The target is a KHA domain-containing protein from asterids, possibly a single domain of it.

Target sequence: MMAEKAYKRKCTVYPFHPWDRKDNTKHGVVLWVPHSIEALVESAVEHLKVSMDSFLFLTEDAAKILDVNMICDNQKLYLITESQ

Starting antibody Fv, with heavy (HC) and light (LC) chains each numbered sequentially: VH: EVQLQESGPSLVKPSQTLSLTCSVTGDSVTSGFWSWIRKFPGNKLEYMGYIFLDGSTGYHPSLKSRISITRDTSKNQHYLQLSSVTTEDTATYYCANNIGSYWGEGTLVTVSA VL: DIVLTQSPATLSVTPGDSVSLSCRASQSVGDFLHWYQQKSHESPRLLIKYATTLESGIPSRFSGSGSGTDFTLSINSVETEDFGMYFCQQKLSEPATFGGGTKLEIK

A model of the two together, with the target as the first chain:
Amino acid sequence: MMAEKAYKRKCTVYPFHPWDRKDNTKHGVVLWVPHSIEALVESAVEHLKVSMDSFLFLTEDAAKILDVNMICDNQKLYLITESQ
Amino acid sequence: EVQLQESGPSLVKPSQTLSLTCSVTGDSVTSGFWSWIRKFPGNKLEYMGYIFLDGSTGYHPSLKSRISITRDTSKNQHYLQLSSVTTEDTATYYCANNIGSYWGEGTLVTVSA
Amino acid sequence: DIVLTQSPATLSVTPGDSVSLSCRASQSVGDFLHWYQQKSHESPRLLIKYATTLESGIPSRFSGSGSGTDFTLSINSVETEDFGMYFCQQKLSEPATFGGGTKLEIK
């Protein structure tokens, strides 16, 4: 669909769990939403300067994001690792 | 000191399945996703696909019906299978981490009768 | 598929010259644009990631600029080890695609 490809989405990715409210000084990064979760993980890891361990994107309610098509424009996402 | 090395046959007959192995060595953690790229005669590069940490894959649409990327985490290896090859699949095949910070040495695979 | 058009196809220069290599995307790729160098009989080497970020270990004479559809790789004062092929790659849209390459050769 040509109209859908003409509109790009951005998200803000934070490098902590959405329910971790103790560190409001950590900055998120605004990223373009690519066509795959893999590409979004790569971009987030690079721009946040975090480890290349296993990464999961969570919503504010800590629900997993499994498909980039579920990401709304300007959505906040929270990138966590399985080991720290 | 992460190292990637491709292995497999250098000559494959048309209609056969091309099977390659990428072996990862070193003490550093590799990324949770790995890619296969090939370089055709004439310096044309094609991103074939990837496998992500959770085992999910993404494939080039033109290859989707005949490509499979899998892994064995206990052997620290990743695999490429490309079925029904033709002479147009003759290329140098590379494995890499997804962003391309580490690449294997590449292996030339020739498809001919 | 997003087509990446690299120009010029061949660039002949003398060591010490400063050069710019162009990569133009058929539609916007945001900052999901990476630059690779490949010398004869070697594997590709990542130079620039996300349009502007220099990869660790790459000399500072390399730099990337641009966003969206027009991207540039710049080499300030070319050294003899810089001759070879240069490729851009986009990874915003599936499938990820490469440009056709620019050959940097000695004049």
């Amino acid at each position: 669909m040509m109209a859908e490809k003409a509109y790009k989405r951005k998200c803000t990715v934070y490098p902590f769990h959405p329910w971790d409210r103790k560190d409001n000084t950590k900055h998120g990064v605004v990223l373009w939403v690519p066509h795959s979760i893999e590409a979004l993980v790569e971009s987030a890891v690079e721009h946040l300067k975090v480890s290349m361990d296993s990464f999961l994107f969570l919503t504010e309610d800590a629900a997993k994001i499994l498909d980039v098509n579920m990401i709304c424009d300007n959505q906040k996402l929270y990138l966590i690792t399985e080991s720290q | 000191e992460v190292q990637l090395q491709e292995s497999g046959p250098s000559l494959v007959k048309p209609s056969q399945t091309l099977s390659l192995t990428c072996s990862v060595t070193g003490d550093s953690v590799t990324s949770g996703f790995w890619s296969w790229i090939r370089k055709f005669p004439g310096n044309k590069l094609e991103y074939m696909g990837y496998i992500f940490l959770d085992g999910s894959t993404g494939y080039h649409p033109s290859l989707k019906s005949r490509i499979s990327i899998t892994r064995d985490t206990s052997k620290n290896q990743h695999y490429l299978q490309l079925s029904s090859v033709t002479t147009e699949d003759t290329a140098t095949y590379y494995c890499a981490n997804n962003i391309g910070s580490y690449w294997g040495e590449g292996t030339l695979v020739t498809v001919s009768a | 598929d997003i087509v990446l058009t690299q120009s010029p196809a061949t660039l002949s220069v003398t060591p010490g010259d400063s050069v710019s290599l162009s990569c133009r995307a058929s539609q916007s790729v945001g900052d999901f644009l990476h630059w690779y160098q490949q010398k004869s009989h070697e594997s590709p080497r990542l130079l620039i990631k996300y349009a502007t970020t220099l990869e660790s270990g790459i000399p500072s004479r390399f730099s990337g600029s641009g966003s969206g559809t027009d991207f540039t790789l710049s080499i300030n004062s070319v050294e003899t080890e810089d001759f070879g092929m240069y490729f851009c790659q986009q990874k915003l849209s599936e499938p990820a695609t490469f440009g056709g390459g620019t050959k940097l050769e000695i004049k």

All structures and binding outcomes here are computed predictions, and none comes from an assay.

Problem 1. LC Tyr50, in CDR-L2, lies against target helix residues Ser43, Glu46 and His47 and hydrogen-bonds to the Ser43 backbone. How does LC Tyr50 to Asn compare with the starting design, the first baseline?

Solution. Predicted binding is greatly reduced, and the baseline stays. The variant cannot be placed reliably on the target. Asn can still form hydrogen bonds, but probably covers too little of the helix to replace a ring.

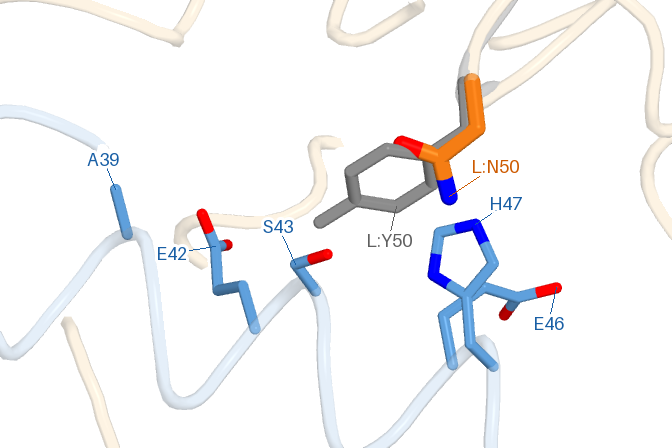
LC Tyr50 to Asn, overlaid on the baseline pose near target Ser43, Glu46 and His47, with the old side chain gray, the new one orange and target residues blue. Throughout, dashed lines are the polar contacts of just the one model drawn; a bond that most other predictions lack is treated as absent in the text.

Problem 2. HC Phe52, in CDR-H2, rests on target Glu38 and Val41 in the same helix. What follows from HC Phe52 to Thr?

Solution. The variant ranks far worse, and its pose is uncertain. Small, partly polar Thr likely leaves Val41 and the carbon stretch of Glu38 uncovered.

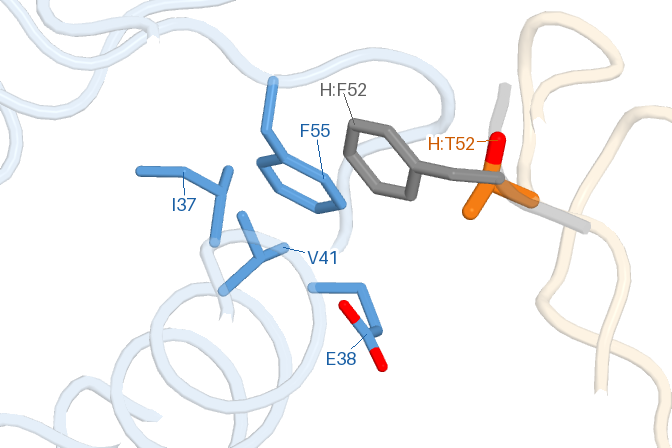
HC Phe52 to Thr, with target Ile37, Glu38, Val41 and Phe55.

Problem 3. HC Phe52 still contacts target Glu38 and Val41. How does HC Phe52 to Leu fare?

Solution. It underperforms in silico, though less severely than Thr. No dependable pose emerges. Leu keeps the hydrophobic character, so the flat shape of the ring may matter too.

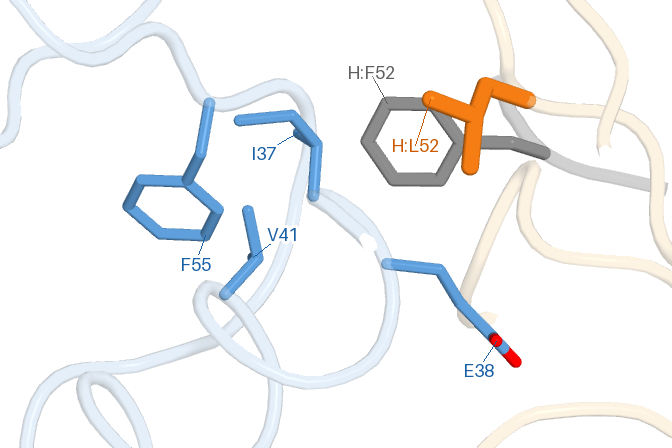
HC Phe52 to Leu, with target Ile37, Glu38, Val41 and Phe55.

Problem 4. LC Asp31, in CDR-L1, hydrogen-bonds to target His47. What is the effect of LC Asp31 to Arg?

Solution. The predicted effect is strongly negative, with no trustworthy placement on the target. A short, negative hydrogen-bond acceptor becomes a long, positive donor, presumably a poor partner for this histidine.

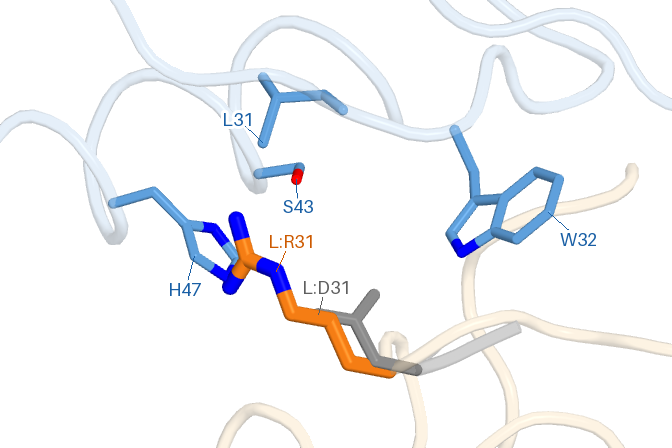
LC Asp31 to Arg, overlaid on the baseline pose near target Trp32, Ser43 and His47.

Problem 5. HC Tyr50, in CDR-H2, leans on target Glu38. Where does HC Tyr50 to Glu rank?

Solution. It ranks far worse, and the modelled binding mode is unresolved. The substitution removes an aromatic surface and puts a negative charge near another, so lost packing and repulsion may both contribute.

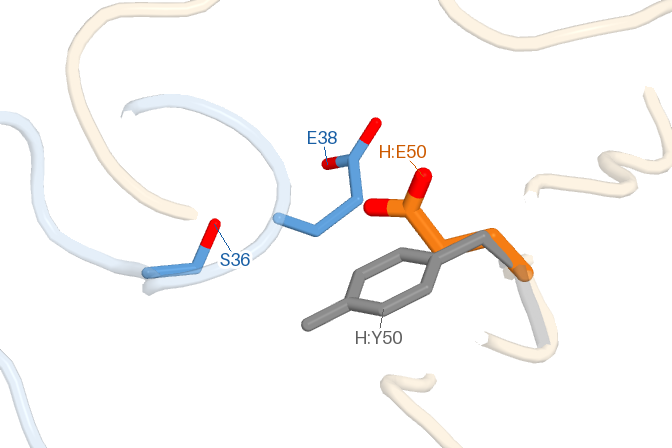
HC Tyr50 to Glu, overlaid on the baseline pose near target Ser36 and Glu38.

Problem 6. The baseline retains HC Phe52 against target Glu38 and Val41. What does HC Phe52 to Trp do?

Solution. Predicted binding is reduced, and the pose is again in doubt. Trp is aromatic but may be too bulky. With Thr and Leu also falling short, the site seems to select for both size and shape.

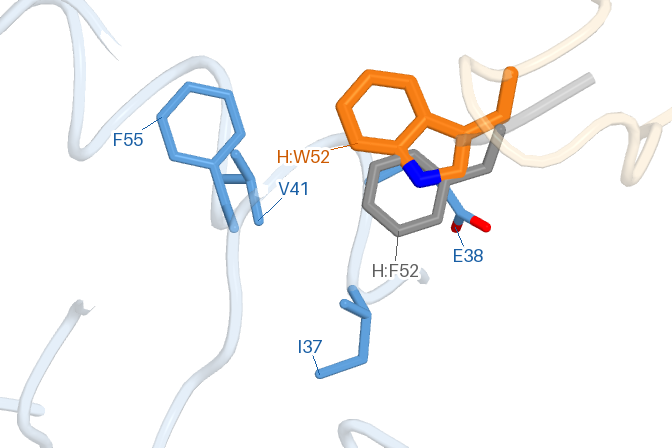
HC Phe52 to Trp, with target Ile37, Glu38, Val41 and Phe55.

Problem 7. LC Tyr50 covers target Ser43, Glu46 and His47, with a hydrogen bond to the Ser43 backbone. How does LC Tyr50 to Phe compare?

Solution. It outperforms in silico and becomes the baseline. Phe loses the hydrogen bond but keeps the packing and adds target Glu42. Together with the Asn result, this suggests that the ring matters more than the hydroxyl. Elsewhere, HC Tyr47 gains a hydrogen bond to target Glu38 and LC Gln27 meets target Tyr7, while HC Phe52 leaves Glu38 and HC Asn98 leaves Glu42.

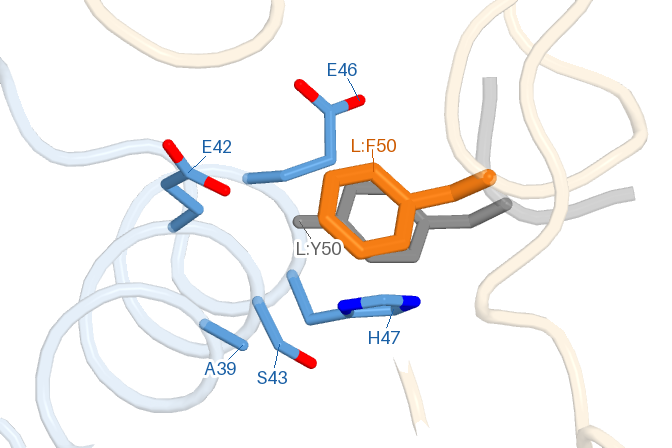
LC Tyr50 to Phe, with target Glu42, Ser43, Glu46 and His47.

Problem 8. LC Phe32, in CDR-L1, spans target loop residue Pro34 and helix residues Ala39 and Ser43. What comes of LC Phe32 to Leu?

Solution. The variant ranks worse, so Phe stays. Leu keeps only Pro34, and LC Gln27 loses target Tyr7. The smaller side chain apparently cannot bridge loop and helix.

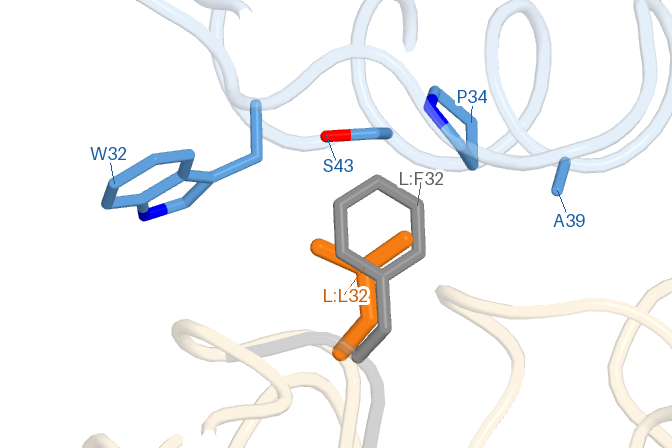
LC Phe32 to Leu, with target Trp32, Pro34, Ala39 and Ser43.

Problem 9. LC Ser28, in CDR-L1, has no consistent contact with the target. What is the effect of LC Ser28 to His?

Solution. Predicted binding is improved, and His is carried forward alongside LC Phe50. It reaches target Trp32, on a strand, where contact between the rings plausibly extends the interface. At target Glu38, HC Phe52 returns and a hydrogen bond from HC Ser56 replaces that from HC Tyr47. HC Phe33 loses target Val41 and Met52.

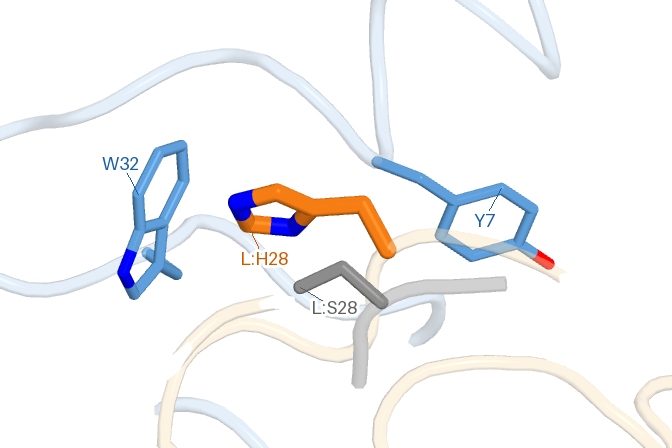
LC Ser28 to His, with target Tyr7 and Trp32.

Problem 10. LC Gly30, in CDR-L1, only grazes target Trp32. How does LC Gly30 to Ala fare?

Solution. The predicted effect is negative, and Gly remains. Ala does settle against Trp32, while the HC contacts shuffle: HC Phe52 and HC Ser56 leave target Glu38, HC Tyr47 bonds to it, and contacts form with target Ile37 and Val41. These changes do not clearly explain the decline.

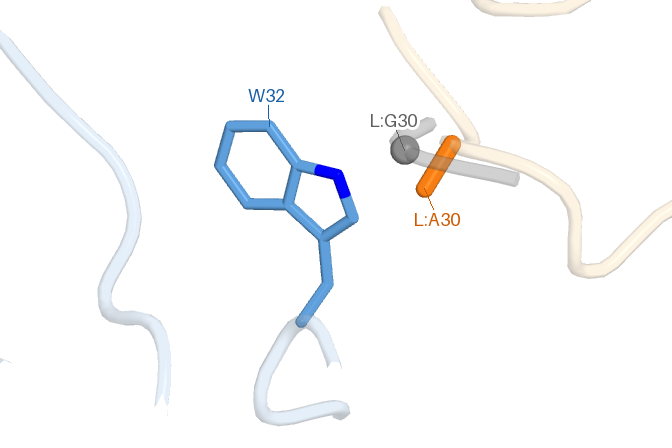
LC Gly30 to Ala, with target Trp32.

Problem 11. LC Lys91, in CDR-L3, forms a salt bridge with target Glu42. What follows from LC Lys91 to Met?

Solution. It underperforms by a wide margin in silico and yields no reliable pose. Met is similar in length but uncharged, which points to the positive charge as the key feature.

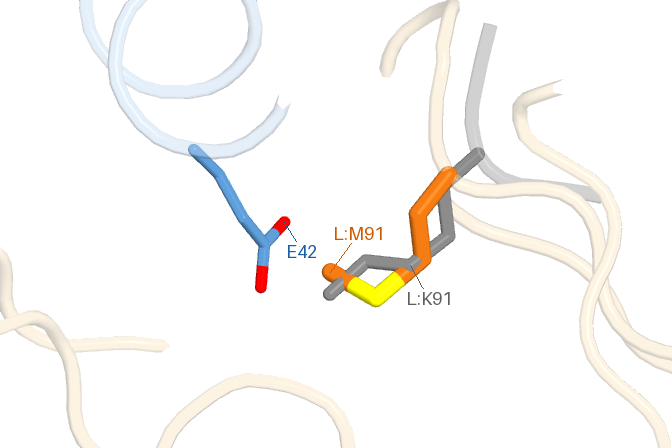
LC Lys91 to Met, overlaid on the baseline pose near target Glu42.

Problem 12. LC Gly30 still makes only a glancing contact with target Trp32. Where does LC Gly30 to Phe rank?

Solution. Predicted binding is essentially unchanged, so the baseline keeps Gly. Phe touches target Lys8 and Trp32, and LC Lys91 gains a salt bridge to target Glu38. The HC shuffles much as it did with Ala, and HC Ile99 loses its backbone hydrogen bond to target Glu42. Gains and losses may cancel. Since a ring fits, simple lack of space is unlikely to explain the Ala result.

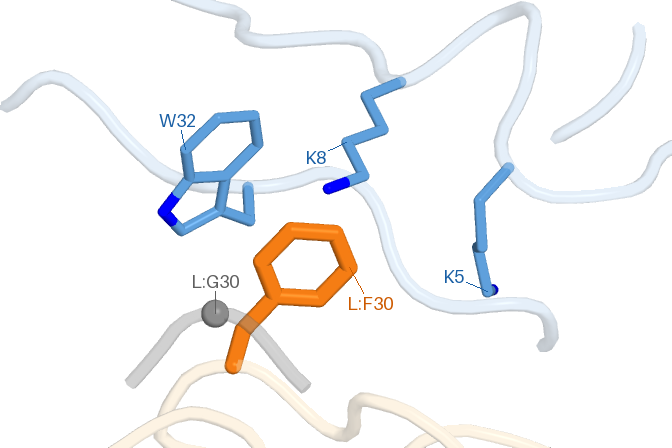
LC Gly30 to Phe, with target Lys5, Lys8 and Trp32.

Problem 13. LC Leu92, in CDR-L3, touches target Tyr7 and Pro34, and its backbone hydrogen-bonds to that of target His35. What does LC Leu92 to Phe do?

Solution. Predicted binding is greatly improved, and Phe joins the baseline. It gives up Tyr7 but lies along target Val33, Pro34 and His35, preserving the backbone bond. LC His28 also gains target Lys8, and LC Ser93 now packs against His35. The broad ring probably matches this loop more closely and helps seat its neighbours.

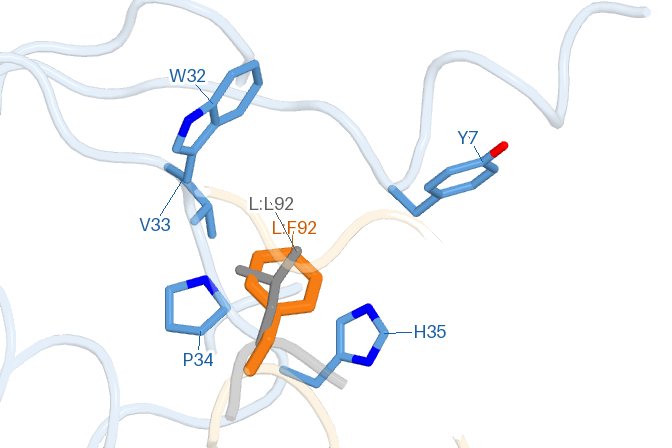
LC Leu92 to Phe, with target Tyr7, Val33, Pro34 and His35.

Problem 14. In the updated baseline, LC Gly30 just brushes target Trp32. How does LC Gly30 to Val compare?

Solution. This round ranks far worse, and Gly is kept. Val contacts Trp32, but LC His28 and LC Phe32 both lose it. The HC shifts too, with HC Asn98 replacing HC Leu53 at target Met52. Val branches close to the backbone, unlike Phe, and may distort the loop enough to displace its neighbours.

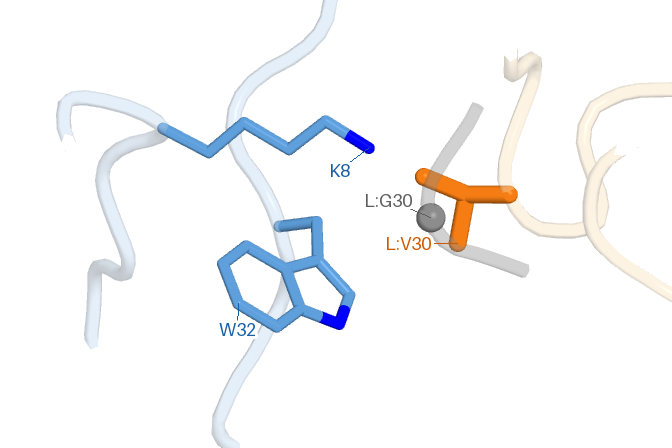
LC Gly30 to Val, with target Lys8 and Trp32.

Problem 15. LC Lys91 remains salt-bridged to target Glu42. What comes of LC Lys91 to Arg?

Solution. The predicted effect is neutral, and Lys stays. Arg maintains the salt bridge and also rests against Glu42. Set beside Met, this suggests that the position needs a positive charge and accepts either carrier.

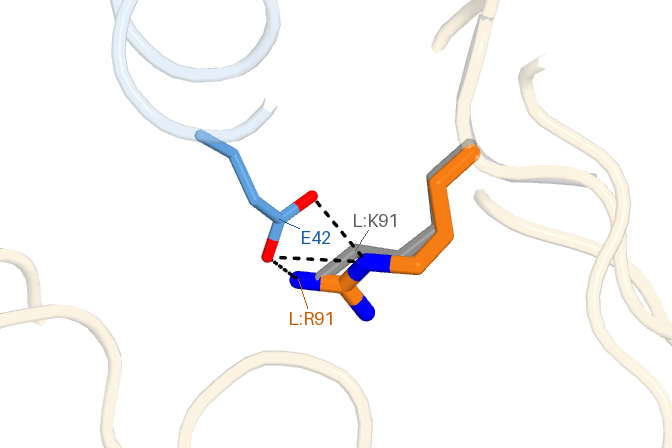
LC Lys91 to Arg, with target Glu42.

The best design overall comes from round 13 and carries LC Tyr50 to Phe, LC Ser28 to His and LC Leu92 to Phe. It ranks far better than the start in silico, with a confidently predicted interface.

Final sequence: VH: EVQLQESGPSLVKPSQTLSLTCSVTGDSVTSGFWSWIRKFPGNKLEYMGYIFLDGSTGYHPSLKSRISITRDTSKNQHYLQLSSVTTEDTATYYCANNIGSYWGEGTLVTVSA VL: DIVLTQSPATLSVTPGDSVSLSCRASQHVGDFLHWYQQKSHESPRLLIKFATTLESGIPSRFSGSGSGTDFTLSINSVETEDFGMYFCQQKFSEPATFGGGTKLEIK

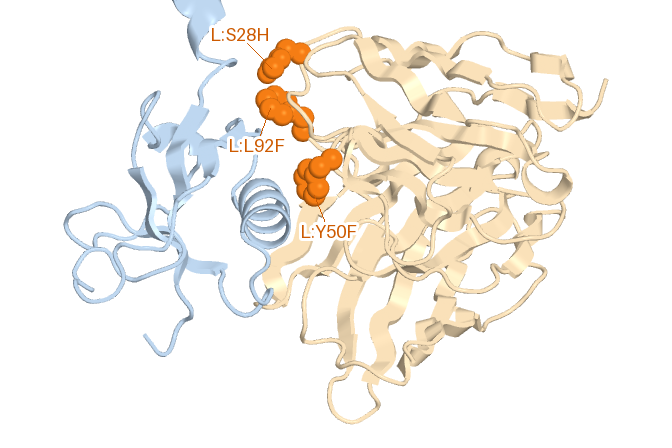
The whole final complex, with the target pale blue, the binder pale orange and the side chains that differ from the start as orange spheres.

Along the target's helix, the predictions favor aromatic cover with well-placed polar partners. HC Tyr50 and HC Phe52 lie over target Glu38, the latter also reaching Val41, and LC Phe50 covers target Glu42, Ser43, Glu46 and His47. Target Glu42 calls for Lys or Arg at LC position 91, and target His47 suits the hydrogen bond from LC Asp31. HC Phe33 on target Glu38 and Glu42, and the salt bridge from LC Lys49 to target Glu46, also persist but are untested by substitution.

On the adjoining strand and loops, the predictions favor rings as well: LC His28 against target Lys8 and Trp32, LC Phe32 bridging target Pro34 to the helix, and above all LC Phe92 along target Val33 to His35, with its backbone bond intact.

They disfavor shrinking the rings at LC positions 32 and 50, and putting Thr, Leu or Trp at HC position 52. They also weigh against Glu at HC position 50, Arg at LC position 31 and loss of the charge at LC position 91. At LC position 30, Gly suffices and Phe is tolerated, while Ala and especially Val reduce predicted binding despite making closer contact with target Trp32.